User: The target is a BACON domain-containing protein from Bacteroidales.

Target sequence: MKRLNFFKLLSLVMFSIFSSCSTPSFEETIDGKQSDTIGLSINDTTVDSNGKQLTATTQGMNWKFSEIYDNSKMIEFDNQTTLPFSINGEWFSIVKQSETKFAINVSPNKTGKCRVLEIVMVDRNYSCRLNISQNK

Starting minibinder: SIEELIERLIKEMKARASETAEARELYRALRAVVRQTDVELEEAKDPAAVRRKNTKILKRLERQYRRYERRAAQ

Here is the predicted structure of the unmutated complex.
């Protein structure tokens, strides 16, 4: 069965487990031709233990946050119906300020361990990920 | 139905998505298939064909998830 290219789908699921820093998403793999409709201005970033505010912009206006992970723990958040919209974790906050702009605030790290915030953004069937790592 | 399958898989796989990177990636793949299905149905000339196609994809993903689930139960 060659419809949807079954081997490519399976391979990319397993490939995505290894690591991802601006790598193709499952949606890019499934449709194979989807253009970047988000146009995120920043890539994966490492910040030091003191904390930092990051600002990101997008070329697209129709995307939304899909999944947020504190390390591996999924963070629940409300429907994105109004702006500004906030998602708050134990050591970060994310504020969508407009359809094309959001800020990430990272608190000082007093845990003695590196930690990672993973943000998944989607626009229809396109998605991208952003990892913010914080040093111990 | 495809809707019932999606609802069940979301509930089950979301509950385990925080366990491991593998579980997280499987849940992400599920969400990607759901988004693709929704997009295809919006403009489908043959919605039944879209539903059949994506049900097959979801069942393949479910088999991968069941393999993960069995390994995790050891």
């Amino acid at each position: 069965m060659k419809r949807l290219n079954f081997f490519k789908l399976l391979s990319l699921v397993m490939f995505s487990i290894f690591s991802s820093c601006s790598t193709p998403s499952f949606e890019e793999t499934i449709d194979g031709k989807q253009s970047d409709t988000i146009g995120l201005s920043i890539n994966d970033t490492t910040v030091d233990s003191n904390g930092k505010q990051l600002t990101a912009t997008t070329q697209g206006m129709n995307w939304k946050f899909s999944e947020i992970y504190d390390n591996s723990k999924m963070i629940e958040f409300d429907n994105q119906t109004t702006l500004p919209f906030s998602i708050n974790g134990e050591w970060f906050s994310i504020v969508k300020q407009s359809e094309t702009k959001f800020a990430i605030n990272v608190s000082p790290n007093k845990t003695g361990k590196c930690r990672v915030l993973e943000i998944v953004m989607v626009d229809r069937n396109y998605s991208c990920r952003l990892n913010i790592s914080q040093n111990k | 139905s495809i809707e019932e399958l999606i609802e069940r898989l979301i509930k089950e796989m979301k509950a385990r998505a925080s366990e491991t990177a593998e579980a997280r990636e499987l849940y992400r793949a599920l969400r990607a298939v759901v988004r693709q299905t929704d997009v295809e149905l919006e403009e489908a000339k043959d919605p039944a064909a879209v539903r059949r196609k994506n049900t097959k994809i979801l069942k393949r993903l479910e088999r991968q998830y069941r393999r993960y689930e069995r390994r995790a139960a050891q």

Model: Every structure here, and every gain, loss or tie in binding, is computed rather than measured.

User: Binder helix 2 has Tyr27 against the target's Glu67 and Met74, Arg35 against its Val122 and Arg124, and Glu43 grazing Arg124. Where does Tyr27Phe+Arg35Lys+Glu43Asp stand in predicted binding relative to the starting design, our baseline?

Model: Far behind. No reliable bound arrangement emerges. Each swap is conservative, but together they remove a hydroxyl, a guanidinium group and some reach, and this variant cannot say which loss matters.

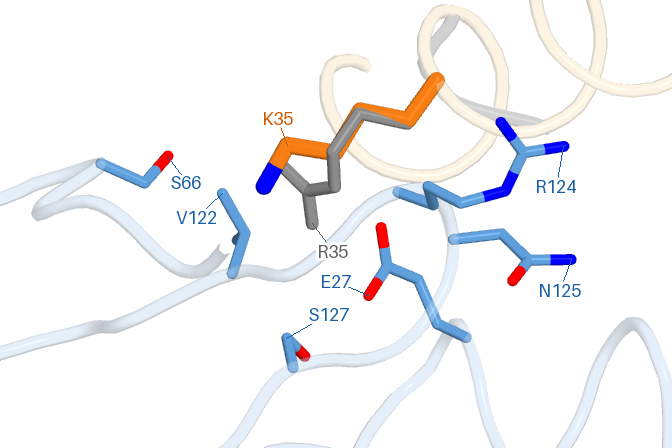
Arg35Lys laid onto the baseline pose near target Val122 and Arg124, with the old side chain gray, the new one orange and target residues blue. Throughout, dashed lines are the polar contacts of just the one model drawn; the text counts only contacts that most of the models share.

User: Ala32, in binder helix 2, only brushes the target's Ile30. Would Ala32Ile be a stronger or weaker candidate?

Model: Weaker, the predictions suggest. Isoleucine packs against target Phe6 and Ile30, the binder shifts, and its Arg24 gains a hydrogen bond to the backbone of target Asn71. Those added contacts don't explain the decline, though the branched side chain may push the helix into a poorer fit.

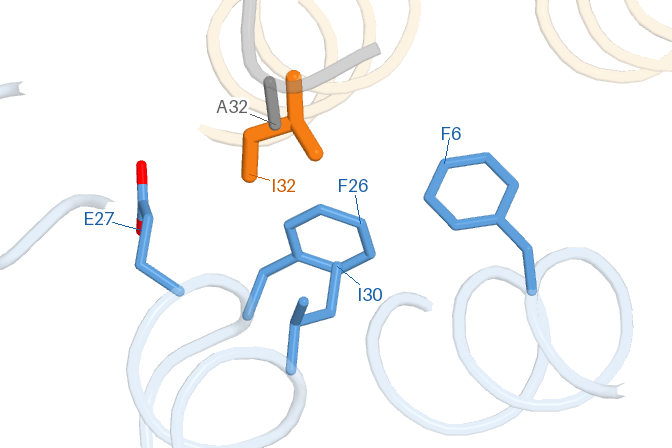
Ala32Ile with target Phe6 and Ile30.

User: Binder Tyr27 rests on target Glu67 and Met74. Give me a call on Tyr27Trp: keep, cut or indifferent?

Model: Cut; predicted binding worsens. Tryptophan holds on to Met74 but leaves Glu67, and the binder moves. The larger double ring probably fits this spot less well than tyrosine.

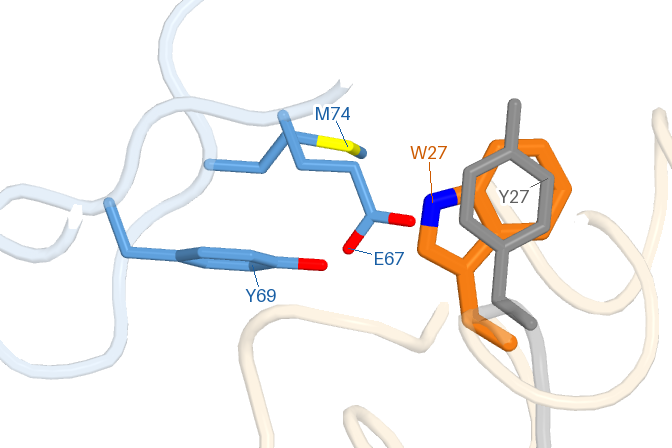
Tyr27Trp with target Glu67, Tyr69 and Met74.

User: Binder Arg35 lies against target Val122 and Arg124. If Arg35Lys were built on its own, would it beat the baseline?

Model: Probably not; it is predicted to fall far short, with no credible docking. This swap alone is therefore enough to produce a failure like the first variant's. Lysine keeps the charge, so I infer that the site needs arginine's reach or its flat guanidinium group, which can lie against neighboring side chains.

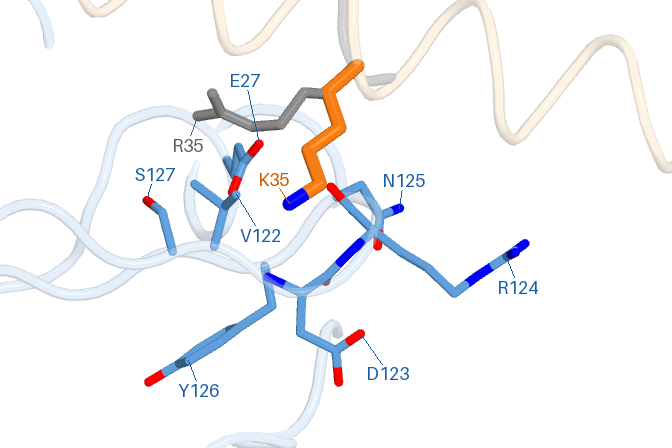
Arg35Lys laid onto the baseline pose near target Val122, Arg124 and Asn125.

User: Arg28, in binder helix 2, forms a salt bridge with target Glu118 and presses against the like-charged Arg129. After Arg28Gln, is binding more or less avid?

Model: More avid, as modelled, so this becomes the baseline. Glutamine hydrogen-bonds to Glu118. The binder shifts, its Arg24 bonds to the backbone of target Asn71, and its Arg31 pairs with target Glu67. A neutral amide likely suits this mixed-charge patch of strand because it engages the acid without repelling Arg129.

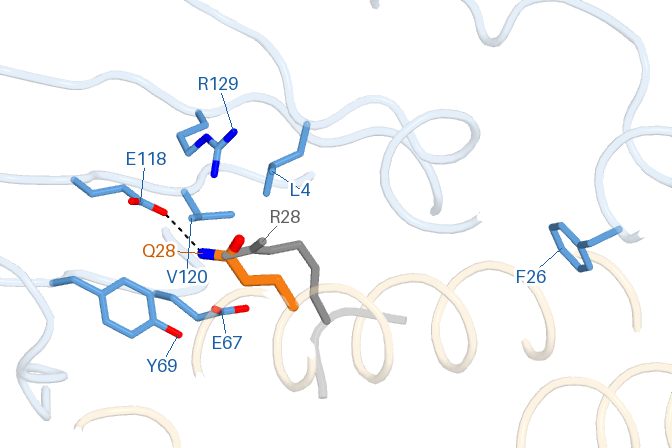
Arg28Gln with target Glu118 and Arg129.

User: In binder helix 1, Lys14 packs against target Met74 and pairs with Glu76. Where does Lys14Arg stand?

Model: Level with the baseline in predicted binding, so Lys14 stays. Arginine makes the same packing contact and salt bridge. Either long, positive side chain seems to serve this target loop.

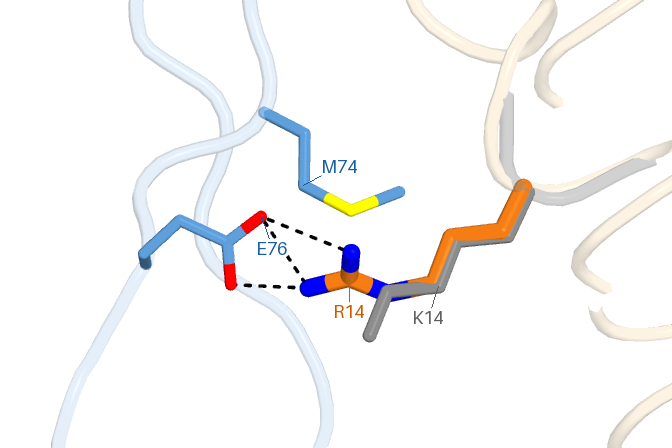
Lys14Arg with target Met74 and Glu76.

User: Leu61, in binder helix 3, sits against Val13 in a target helix. Is Leu61Phe a stronger or weaker candidate?

Model: Neither; it is predicted to be equivalent, and Leu61 remains. The ring only skims Val13, while binder Ser18 loses its contact with target Lys73 and binder Arg31 its salt bridge to target Glu67. Those contacts may be individually dispensable.

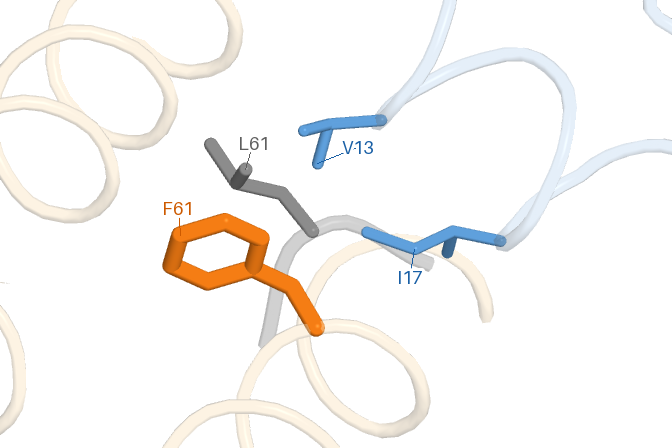
Leu61Phe with target Val13 and Ile17.

User: Ser18, in binder helix 1, touches target Lys73 and hydrogen-bonds to the backbone of Met74. Keep, cut or indifferent on Ser18Glu?

Model: Keep; predicted binding improves, giving a new baseline. Glutamate preserves the backbone bond and lies along target Ser72, Lys73 and Met74. The binder shifts, and its Arg31 gains a hydrogen bond to target Ser66. The longer side chain probably helps by covering more of the loop. Its charge may also suit Lys73, though no salt bridge appears.

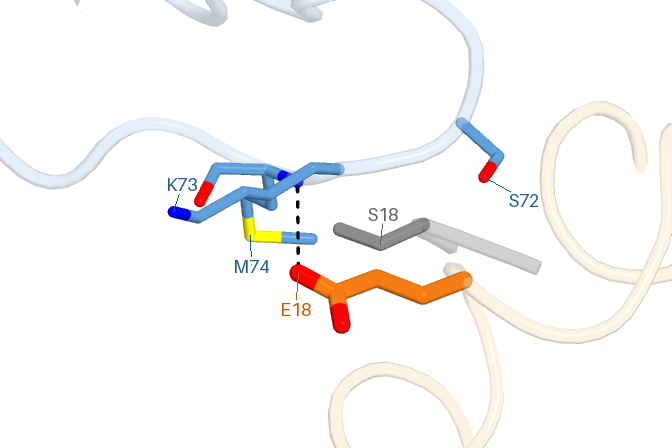
Ser18Glu with target Ser72, Lys73 and Met74.

User: Binder Gln28 now hydrogen-bonds to target Glu118 and Arg129, binder Arg31 engages target Ser66 and Glu67, and binder Glu40 grazes target Arg3. Would Gln28Val+Arg31Ser+Glu40Gln beat the baseline?

Model: Probably not; it ranks far lower, with no dependable complex predicted. Valine's side chain cannot hydrogen-bond, and serine lacks arginine's reach and charge. Losing those polar links to the target's strands is a plausible cause, but no single swap can be blamed.

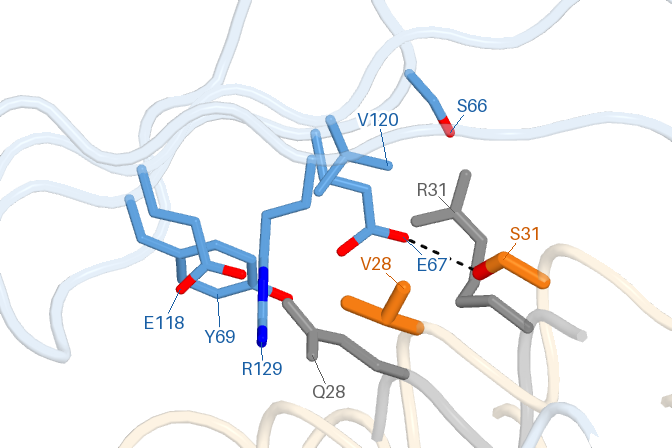
Gln28Val+Arg31Ser with target Ser66, Glu67, Glu118 and Arg129.

User: Binder Lys14 still contacts target Met74 and Glu76. With Glu18 in place, does Lys14Arg make binding more or less avid?

Model: Apparently neither; modelled binding is about unchanged, and the baseline stands. Arginine keeps both contacts. Elsewhere, binder Gln64 picks up target Val13 while binder Leu26 leaves target Ile17. The two basic residues again look interchangeable here.

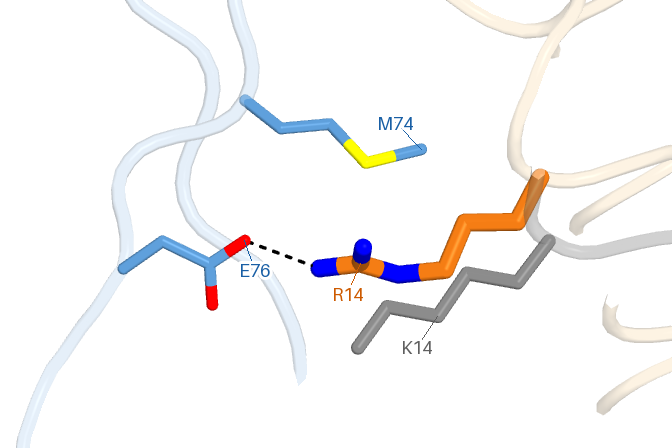
Lys14Arg beside target Met74 and Glu76.

User: Binder Glu18 lines the target loop from Ser72 to Met74, binder Arg35 lies on target Val122 and Arg124, and Asn54, in binder helix 3, brushes target Phe6. Where does Glu18Asp+Arg35Gln+Asn54Lys stand?

Model: Far behind in the predictions, with no convincing placement on the target. Losing Arg35 is the leading suspect, since even lysine fails there. The shorter Asp18 might also cover less of the loop, but these effects cannot be separated.

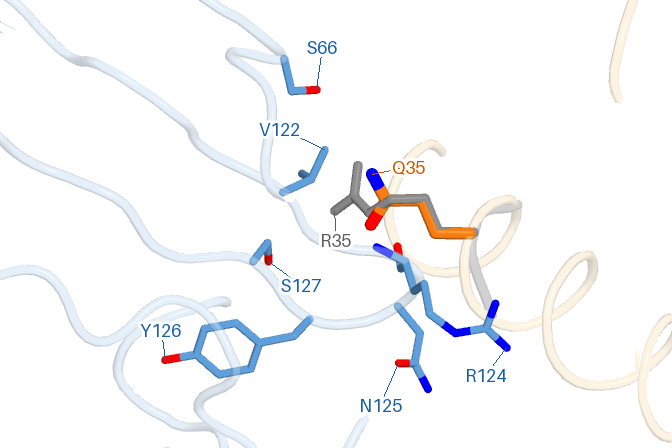
Arg35Gln laid onto the baseline pose near target Val122, Arg124 and Asn125.

User: Binder Gln28 hydrogen-bonds to both target Glu118 and Arg129. Is Gln28Arg a stronger or weaker candidate?

Model: Much weaker, by prediction. Arginine regains the salt bridge to Glu118 but again crowds the positive Arg129. Binder Arg31 also loses target Glu67, and binder Leu26 loses target Ile17. Swaps in both directions now favor glutamine, probably because its amide can donate a hydrogen bond to the acid and accept one from the arginine.

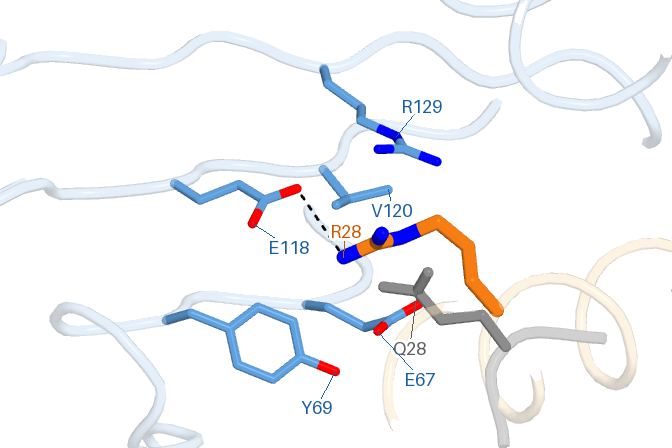
Gln28Arg with target Glu118 and Arg129.

User: Binder Arg24 packs against target Tyr69, bonds to the Asn71 backbone and pairs with Glu118. Binder Arg35 lies on target Val122 and Arg124, and binder Gln36 touches target Phe6 and hydrogen-bonds to Asn125. What is your call on Arg24Lys+Arg35Glu+Gln36Asn?

Model: Cut; predicted binding worsens sharply, and no trustworthy pose is found. Glutamate at 35 might look like a partner for target Arg124, yet this variant fails like the others lacking Arg35. Lys24 offers fewer hydrogen-bond donors and Asn36 less reach, so either may contribute.

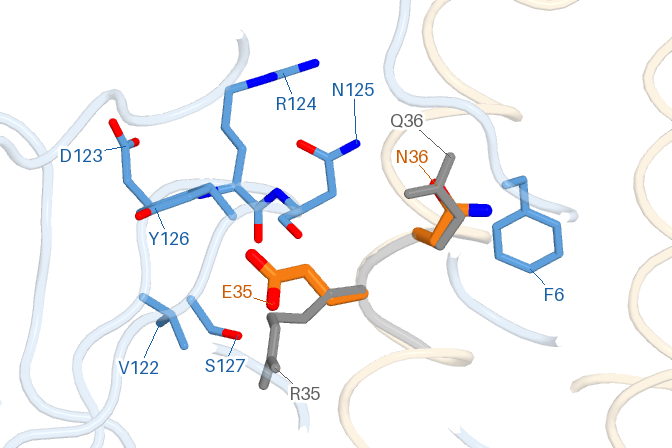
Arg35Glu+Gln36Asn laid onto the baseline pose near target Val122, Arg124 and Asn125.

User: Arg31, in binder helix 2, hydrogen-bonds to target Ser66 and forms a salt bridge with Glu67. Would Arg31Tyr beat the baseline?

Model: Probably not; it is expected to fall far short, and the binder finds no well-defined position. The salt bridge alone is an unlikely explanation, since Leu61Phe loses it without evident cost. Arginine's combination of length, flexibility and charge may be what fits, and neither a rigid ring nor the earlier serine supplies that.

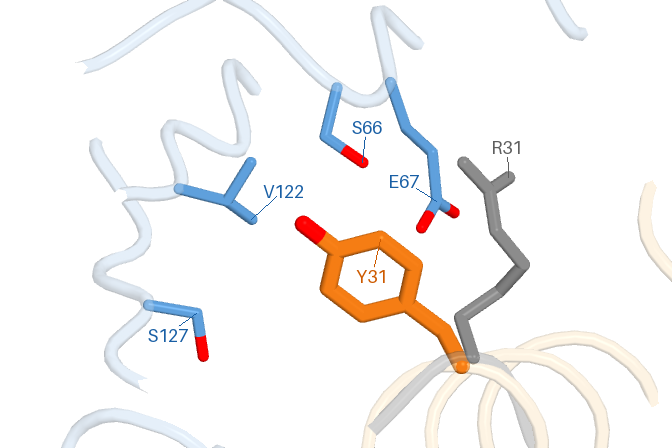
Arg31Tyr with target Ser66 and Glu67.

User: Lys53, in binder helix 3, leans on target Phe6. After Lys53Arg, is binding more or less avid?

Model: Apparently neither; the prediction is about the same, so Lys53 stays. Arginine makes only glancing contact with Phe6, and binder Arg24 loses its salt bridge to target Glu118. The contacts don't explain why this costs so little.

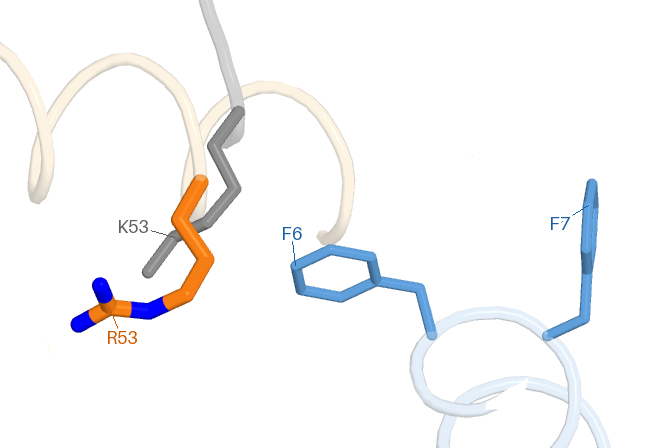
Lys53Arg with target Phe6 and Phe7.

User: Binder Lys14 contacts target Met74 and Glu76. Ala21, in binder helix 2, has no steady partner, and Ile57, in helix 3, packs against target Phe6 and Leu10. Where does Lys14Arg+Ala21Arg+Ile57Val stand?

Model: Ahead in predicted binding, and all three swaps carry forward. Arg14 keeps the lysine's contacts, Arg21 forms a salt bridge with target Glu118 despite being near Arg129, and Val57 packs against target Phe26 instead. The binder shifts, its Gln36 packs against target Asn125, and its Gln64 leaves target Phe18. Lys14Arg is neutral alone, which points toward the new salt bridge or the repacking, but neither is isolated.

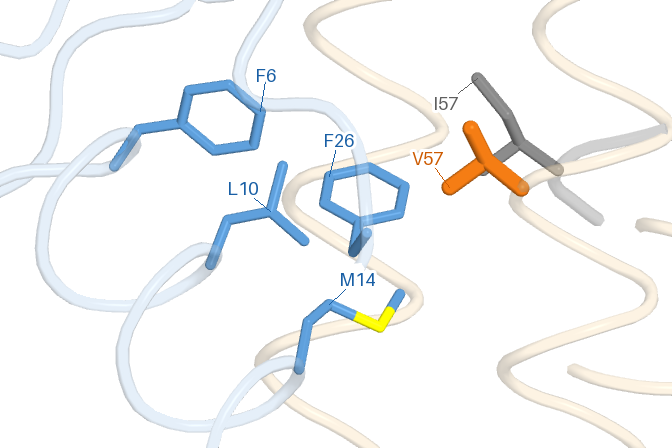
Ile57Val with target Phe6, Leu10 and Phe26.

User: Which design is best overall, and what does this target want?

Model: The best carries Lys14Arg+Ser18Glu+Ala21Arg+Arg28Gln+Ile57Val. It is predicted to bind far better than the start, with a confidently modelled interface.

Final sequence: SIEELIERLIKEMRARAEETREARELYQALRAVVRQTDVELEEAKDPAAVRRKNTKVLKRLERQYRRYERRAAQ

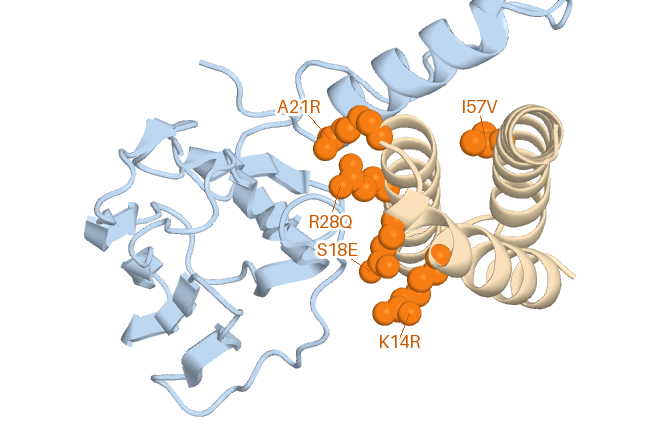
The final complex, with the target pale blue, the binder pale orange and side chains that differ from the start as orange spheres.

On binder helix 1, the predictions favor lysine or arginine at 14 for target Glu76, and glutamate at 18 along the target loop from Ser72 to Met74.

Helix 2 carries most of the interface. Binder Arg21 and Arg24 pair with target Glu118, Tyr27 rests on target Met74, and a neutral glutamine at 28 links target Glu118 and Arg129. The predictions favor arginine at 35, against target Val122, and at 31, although Arg31 is not among the final model's main contacts. Farther along, binder Gln36 and Val39 meet target Asn125, and binder Glu42 and Glu43 pair with target Arg124, though none of these is tested alone. Helix 3 adds a hydrophobic contact from Val57 to target Phe26 and tolerates similar residues at 53 and 61.

The predictions argue against tryptophan at binder position 27, arginine at 28, tyrosine at 31, isoleucine at 32, and replacing Arg35, even with lysine.